# A minibinder for a Bacillota AAA family ATPase

A tyrosine projects from a helix of the target, an AAA family ATPase from Bacillota, offering its ring beside a pair of leucines. Nearby lie a loop bearing phenylalanine, valine and serine, and an arginine on a strand. The binder is a helical protein of 92 residues. All structures and binding changes described here are computed rather than measured.

Target sequence, possibly a single domain: MQQDPLIVIVGVCASGKTTLGNGLRNLGYRVRTFAQEHSVSRRLWQYLHPDVLVFLECSYETIRKRRRAFWGVERYRRQLNWLEDAREQADLIVRTDGFSPEQLVQYVHRRLAELGIGRQEDGSQAS

Starting binder: NSDAGDELMKGMVKVGPNPKLFLSILEKAEKDKNVKKSKEMKKFVSSLKKLIEKNPPPSVAQLVDLFAALTAGFGEEDMKGLSKLAELFENQ

Computed backbone of the complex, before any changes:
């Protein structure tokens, strides 16, 4: 049985992981998101053997606006430090600050297509 | 300390193809004082048992998902139970 390439999305809390993941799934991509930034295993994503690792960056200022957040910059910096290995190993790094949800999804879709990453365009009908 | 999460994941992936051994390790963990003292570790062990019982063997992706969901935000007391569980997987 042929299986589509696996895309794994990581990034700091509130960087847009869920929005991107849902949007890519709606386009037929095989995608997993999870809170690597909170994991007690520093490299949890490696066990999934992703075909593409997508790392989302987002400035502290944008995160504050997205959450009515009391989050201090220290928590943000700890997450960045904790995610250092994921960023270094990412196939695609995307800064989300200036994207609407739809723009982010379309941008990453285009970048995945440029990388030759397949998806189930008619998979909902072929079940 | 910081190694316990990585060691537990390694152990679970290694033991995963043997659901009988996996379950026996979890049953030992349920009796451990450090696991019993931690509400979060009790929930984690119980959830692992259910996963294995419903999916013998579990996939690595299932283990990763459960690990990520249930160990996020573990504190020092929870980590004591997690370290013991990692030890049980290592010693078999």
């Amino acid at each position: 049985m042929q299986q589509d390439p696996l895309i794994v999305i990581v990034g700091v809390c509130a960087s847009g992981k869920t929005t991107l993941g849902n949007g890519l799934r709606n386009l037929g991509y095989r995608v997993r998101t999870f809170a690597q930034e909170h994991s007690v295993s520093r490299r949890l994503w490696q066990y999934l053997h992703p075909d593409v690792l997508v790392f989302l960056e987002c400035s502290y200022e944008t995160i504050r606006k997205r959450r009515r957040a009391f989050w201090g910059v220290e928590r943000y910096r700890r997450q960045l430090n904790w995610l250092e290995d994921a960023r270094e190993q990412a196939d695609l790094i995307v800064r989300t600050d200036g994207f609407s949800p739809e723009q982010l999804v379309q941008y990453v879709h285009r970048r995945l297509a440029e990388l030759g990453i397949g998806r189930q365009e008619d998979g909902s009908q072929a079940s | 300390n910081s190694d316990a999460g990585d060691e537990l994941m390694k152990g679970m992936v290694k033991v995963g193809p043997n659901p009988k051994l996996f379950l026996s390790i979890l049953e030992k963990a349920e009796k451990d004082k450090n696991v019993k003292k931690s509400k979060e570790m009790k929930k984690f062990v119980s959830s692992l048992k259910k996963l294995i019982e419903k999916n013998p063997p579990p996939s690595v992706a299932q283990l990763v998902d459960l690990f990520a969901a249930l160990t996020a935000g573990f504190g020092e007391e929870d980590m004591k139970g997690l370290s013991k569980l990692a030890e049980l997987f290592e010693n078999q």

Binder helices 1 and 5 make most of the starting interface. Each round makes substitutions in the current lead, the best design so far, and is judged against it.

## Helix 5 and the target loop

Round 1 introduces A61W/F67Q/T71W on helix 5. Binder F67 rests against target V40, S41 and L44, while A61 grazes target R32 and L48, and T71 grazes target V40. As a result of these substitutions, much predicted affinity is lost. The variant cannot be placed reliably on the target. Removing a packed ring and adding bulky tryptophans could each be responsible.

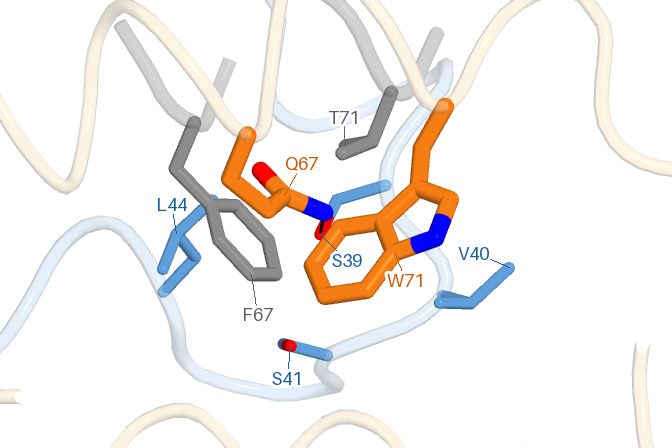
F67Q/T71W near target S39, V40, S41 and L44, with old side chains gray, new ones orange and target residues blue. In every panel, a dashed line is a polar contact in that particular model; the text goes by what most predictions agree on, which may be fewer bonds.

Round 2 tests D65E/F74L/L82F. Binder D65 on helix 5 forms a salt bridge with target R32; F74 in a loop and L82 on helix 6 brush target V40. The variant is predicted to associate less readily than the current lead. E65 keeps the bridge, and binder F82 and T71 settle against target V40, but L74 has no persistent contact. The missing ring at 74 may outweigh those gains.

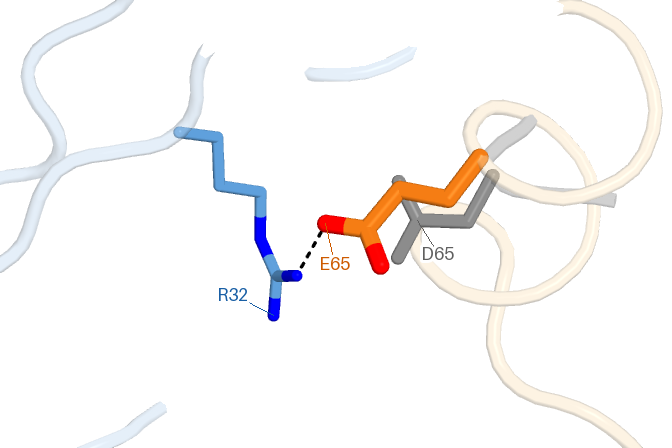
D65E beside target R32.

Round 3 makes G5V/M79L. Binder G5 on helix 1 skims target V40 and S41, and M79 on helix 6 leans on that same valine. Relative to the current lead, the pair makes the modelled interaction weaker. V5 meets target V40 and S41, but L79 loses contact and the binder shifts. Binder D6 trades its hydrogen bonds to target S41 and R42 for one to Y47, while binder S2 takes over at S41. The added bulk at 5 may displace helix 1.

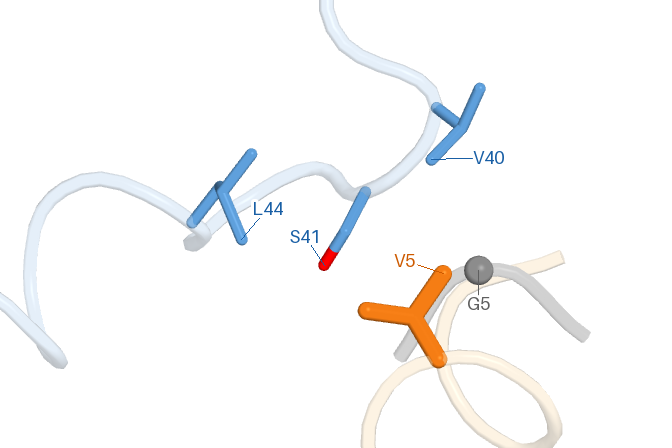
G5V with target V40, S41 and L44.

## Polar side chains in and around the interface

Round 4 combines D6K/D65W/A68M. Binder D6 on helix 1 hydrogen-bonds to target S41 and the R42 backbone; on helix 5, D65 pairs with target R32 and A68 touches target F34. After these substitutions, computed affinity is far lower, and no dependable binding geometry emerges. Losing both carboxylates beside an arginine-rich surface is a plausible cause, although no single substitution can be blamed.

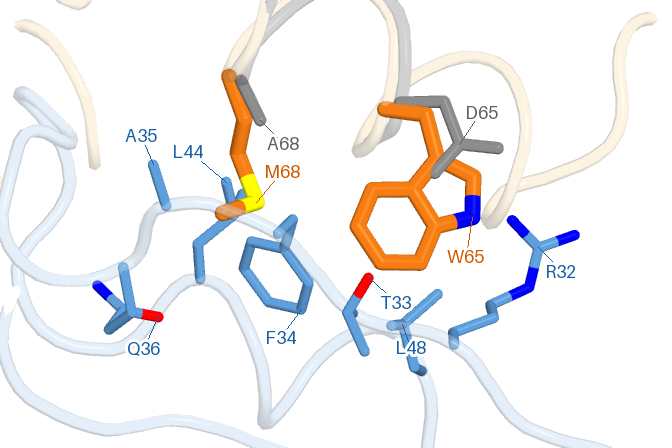
D65W/A68M laid onto the earlier design's pose, with target R32, F34, A35, L44 and L48 among the residues drawn.

Round 5 places N34K on binder helix 3, where the asparagine makes no lasting target contact. With N34K, the modelled complex seems about as tightly bound, and the lead stays. Binder T71 now meets target V40, but the lysine finds no partner, which probably explains why its charge matters little.

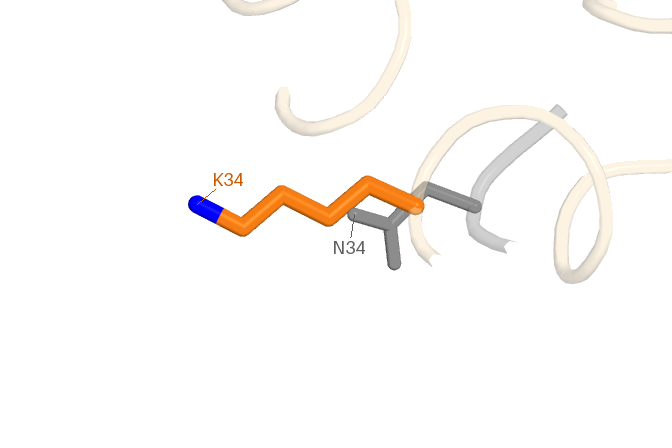
N34K, with no target residue close enough to be drawn.

Round 6 tries K10R on helix 1, where the lysine only brushes target Y47. As a result, predicted affinity is neither appreciably gained nor lost. The arginine touches Y47 just as lightly, and binder S2 picks up target W82. Exchanging one long cation for another apparently changes little at this edge.

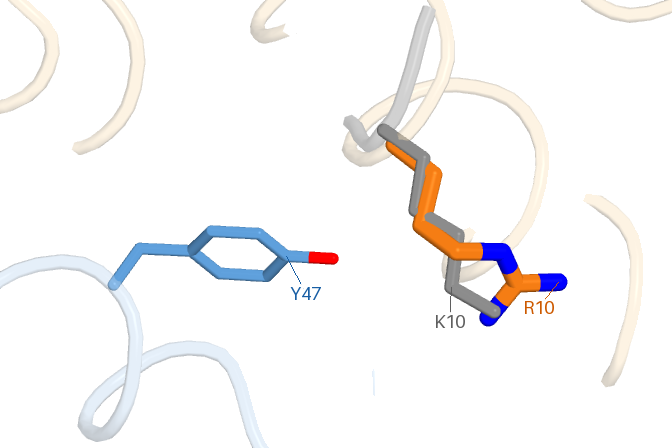
K10R next to target Y47.

Round 7 pairs D6F/A61R, replacing the aspartate bonded to target S41 and R42 and the alanine near target R32 and L48. The variant is expected to associate far less readily than the current lead, still the starting design. F6 lies against target R43 and Y47, but its ring cannot reproduce the aspartate's hydrogen bonds. R61 brings positive charge close to target R32, so repulsion probably adds to the cost.

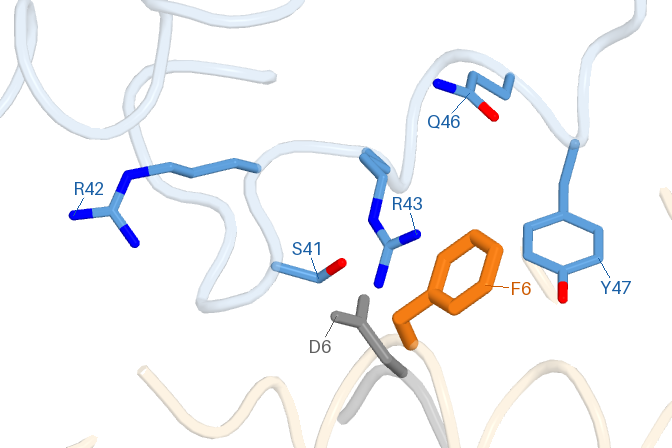
D6F among target S41, R42, R43, Q46 and Y47.

## The target surface from F34 to V40

Round 8 makes A68M alone, at the helix 5 alanine that touches target F34. Relative to the current lead, A68M makes the predicted interaction stronger, and it is carried forward. The methionine keeps F34 and reaches target A35, H38, S39 and L44, while binder V64 also gains contact with F34. A long, flexible, nonpolar chain seems to fill space that a methyl group leaves empty. The loss in round 4 therefore probably stems from the accompanying substitutions.

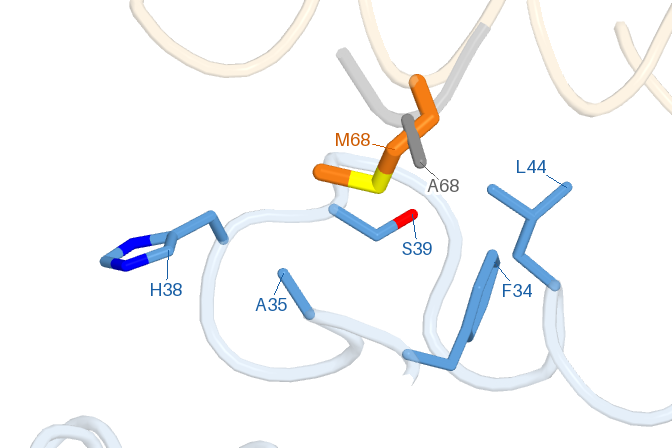
A68M with target F34, A35, H38, S39 and L44.

Round 9 isolates M79L on helix 6, where methionine rests on target V40. After M79L, computed affinity is lower. Leucine again fails to hold that contact, and new packing of binder L82 on V40 does not compensate. Both side chains are hydrophobic, so methionine's longer, unbranched shape is the likely advantage.

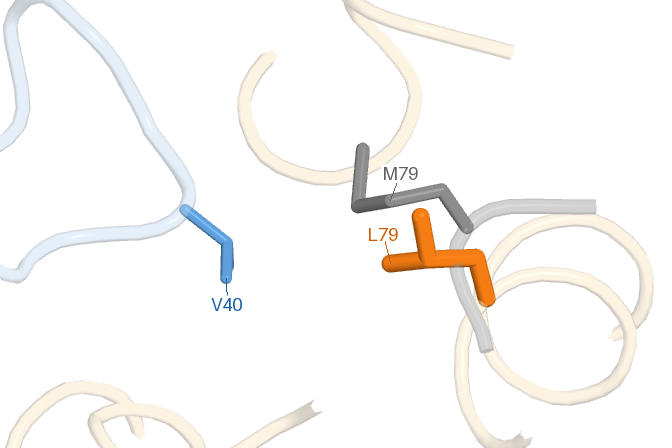
M79L near target V40.

Round 10 isolates F74L, at the binder loop residue that grazes target V40. With F74L, the modelled complex seems more loosely bound. L74 makes no stable contact, binder M79 leaves target V40, and binder M68 leaves target H38. The ring may serve chiefly to position other binder side chains.

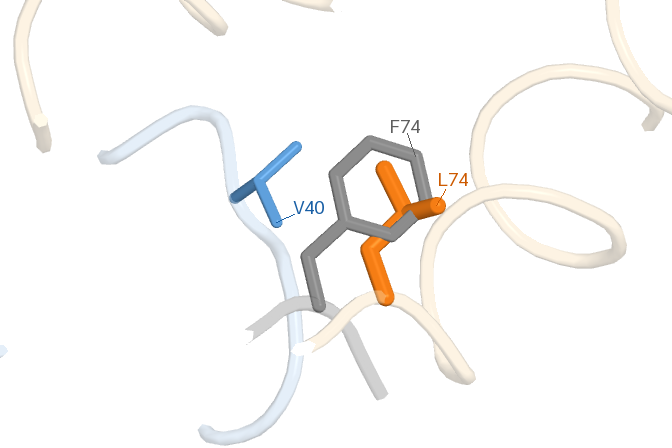
F74L near target V40.

## The contact face of helix 5

Round 11 introduces S2W/V64W/T71Y. Binder S2, in a loop, skims target W82; on helix 5, V64 nestles among target F34, L44, Y47 and L48, and T71 sits against target V40. As a result of these substitutions, a great deal of predicted affinity is lost. W2 lies on W82, and W64 adds target R32 and a hydrogen bond to the L44 backbone. However, Y71 leaves V40, binder V60 loses target Y47, and binder M68 loses target H38 and S39. The large rings may make their new contacts by prying a close fit apart.

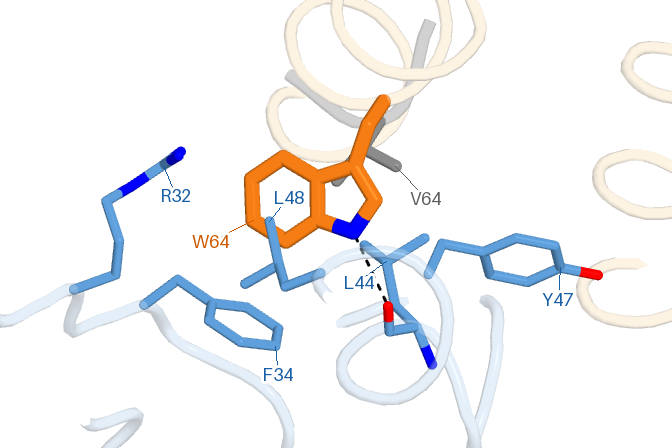
V64W among target R32, F34, L44, Y47 and L48.

Round 12 tests V15S/A61V, on helices 1 and 5, where neither residue consistently touches the target in the current lead. The variant is predicted to associate more readily and becomes the lead. S15 remains out of contact and V61 just reaches target R32, so the contacts do not explain the gain.

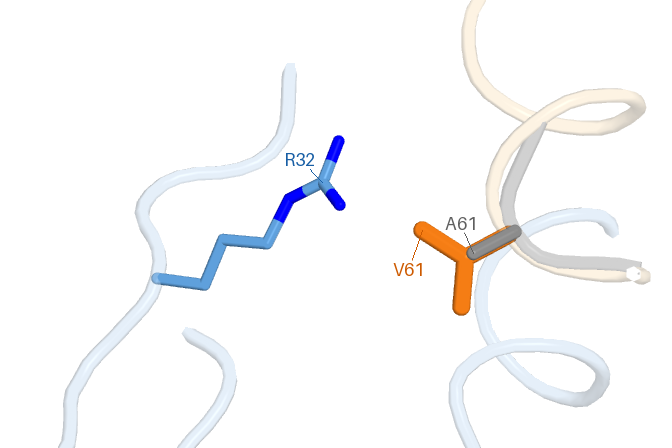
A61V beside target R32.

Round 13 applies M68A to the methionine spanning target F34, A35, H38, S39 and L44. Relative to the current lead, this reversal makes the computed interaction weaker, so M68 stays. Alanine retains only F34, and binder D6 loses a hydrogen bond to the target R43 backbone. As in round 8, nonpolar reach appears to matter here.

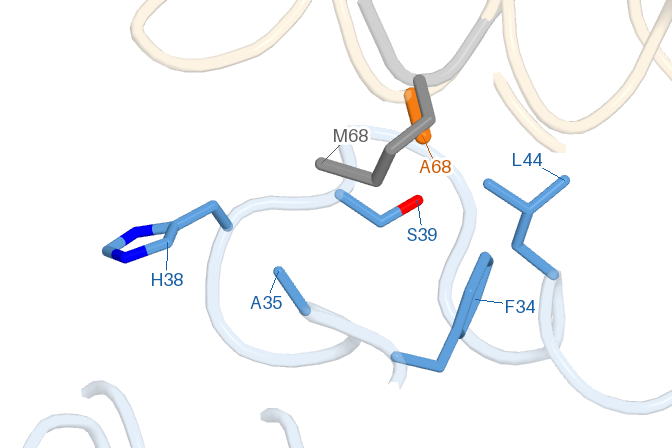
M68A with target F34, A35, H38, S39 and L44.

Round 14 makes S2M/M68Q/T71N. Binder S2 lightly touches target V40, R42 and W82, M68 covers the patch around target F34, and T71 brushes target V40. After these substitutions, expected affinity is much lower. M2 rests on target R42 and W82, while N71 makes only glancing contacts. Q68 hydrogen-bonds to target R32 and keeps F34 and A35, but gives up H38, S39 and L44; binder M79 also slips off V40. An amide may suit this patch poorly, though its effect is not isolated.

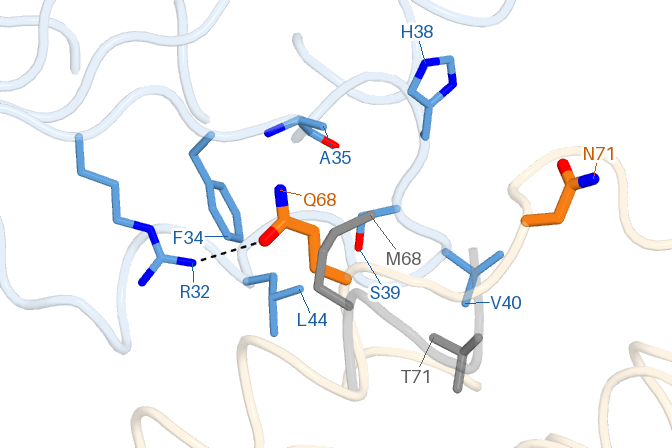
M68Q/T71N with target R32, F34, A35, H38, S39, V40 and L44.

## Helix 1 alongside helix 5

Round 15 combines D3Q/G5F/D65W. On helix 1, binder D3 grazes target R42 and G5 grazes target V40 and S41; D65 supplies the salt bridge to target R32. With these substitutions, the modelled complex seems far more loosely bound, and its arrangement is uncertain. As in round 4, tryptophan cannot form the bridge, and a ring at 5 may also crowd the target loop.

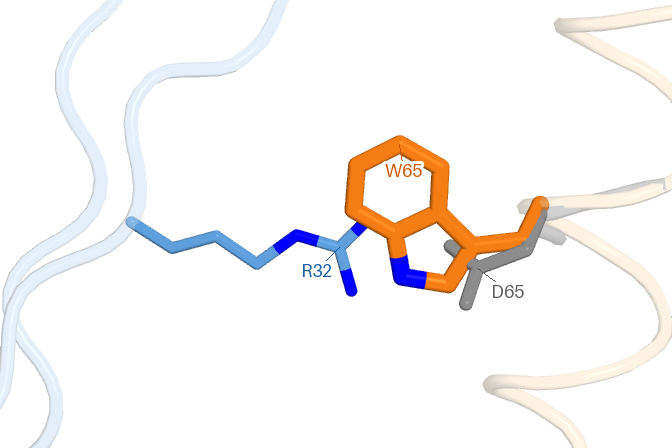
D65W laid onto the earlier design's pose, beside target R32.

Round 16 tests M9F/L66F/E87A. Binder M9 on helix 1 lies against target L44 and Y47, whereas L66 on helix 5 and E87 on helix 6 have no regular target partner. As a result of these substitutions, predicted affinity is gained, and all are kept. F9 holds the same partners, F66 and A87 stay out of contact, and binder T71 closes on target V40. A rigid ring may fit the leucine and tyrosine better, but indirect effects of the other substitutions remain possible.

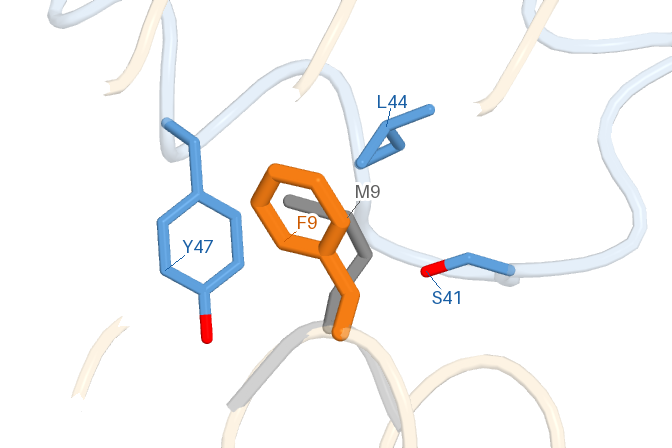
M9F with target S41, L44 and Y47.

## The assembled interface

The best design overall carries M9F/V15S/A61V/L66F/A68M/E87A. It is predicted to bind far better than the start, through a confidently modelled interface.

Final binder: NSDAGDELFKGMVKSGPNPKLFLSILEKAEKDKNVKKSKEMKKFVSSLKKLIEKNPPPSVVQLVDFFMALTAGFGEEDMKGLSKLAALFENQ

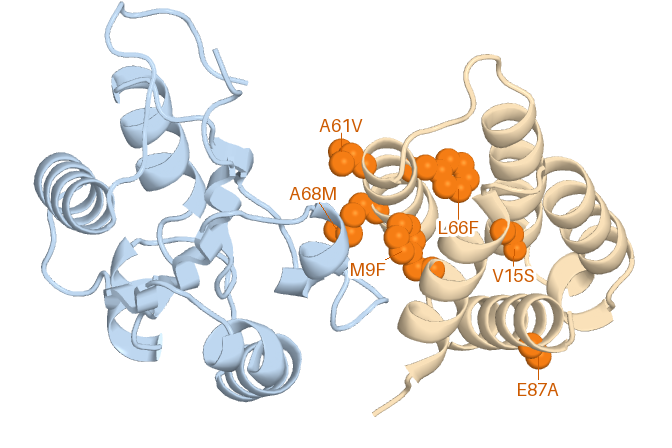
The whole final complex, target pale blue and binder pale orange, with side chains that differ from the start as orange spheres.

The predictions favor a closely fitted nonpolar face. Binder F9 and the compact valines at 13, 60, 61 and 64 together cover target L44, Y47 and L48. Position 68 favors a long, flexible, nonpolar chain reaching from target F34 to L44, the best-isolated gain. Binder F67, T71 and M79 surround target V40, apparently supported by an aromatic ring at 74.

Acidic side chains complete the fit: binder D65 pairs with target R32, while binder D6 hydrogen-bonds to target S41 and the R42 and R43 backbone and forms a salt bridge with R43. The predictions disfavor leucine at binder position 74 or 79 and alanine at 68. On the less direct evidence of combined substitutions, they also argue against removing either acid or the ring at 67, placing positive charge near target R32, making 68 polar, or adding large rings at binder positions 5, 61, 64 and 71.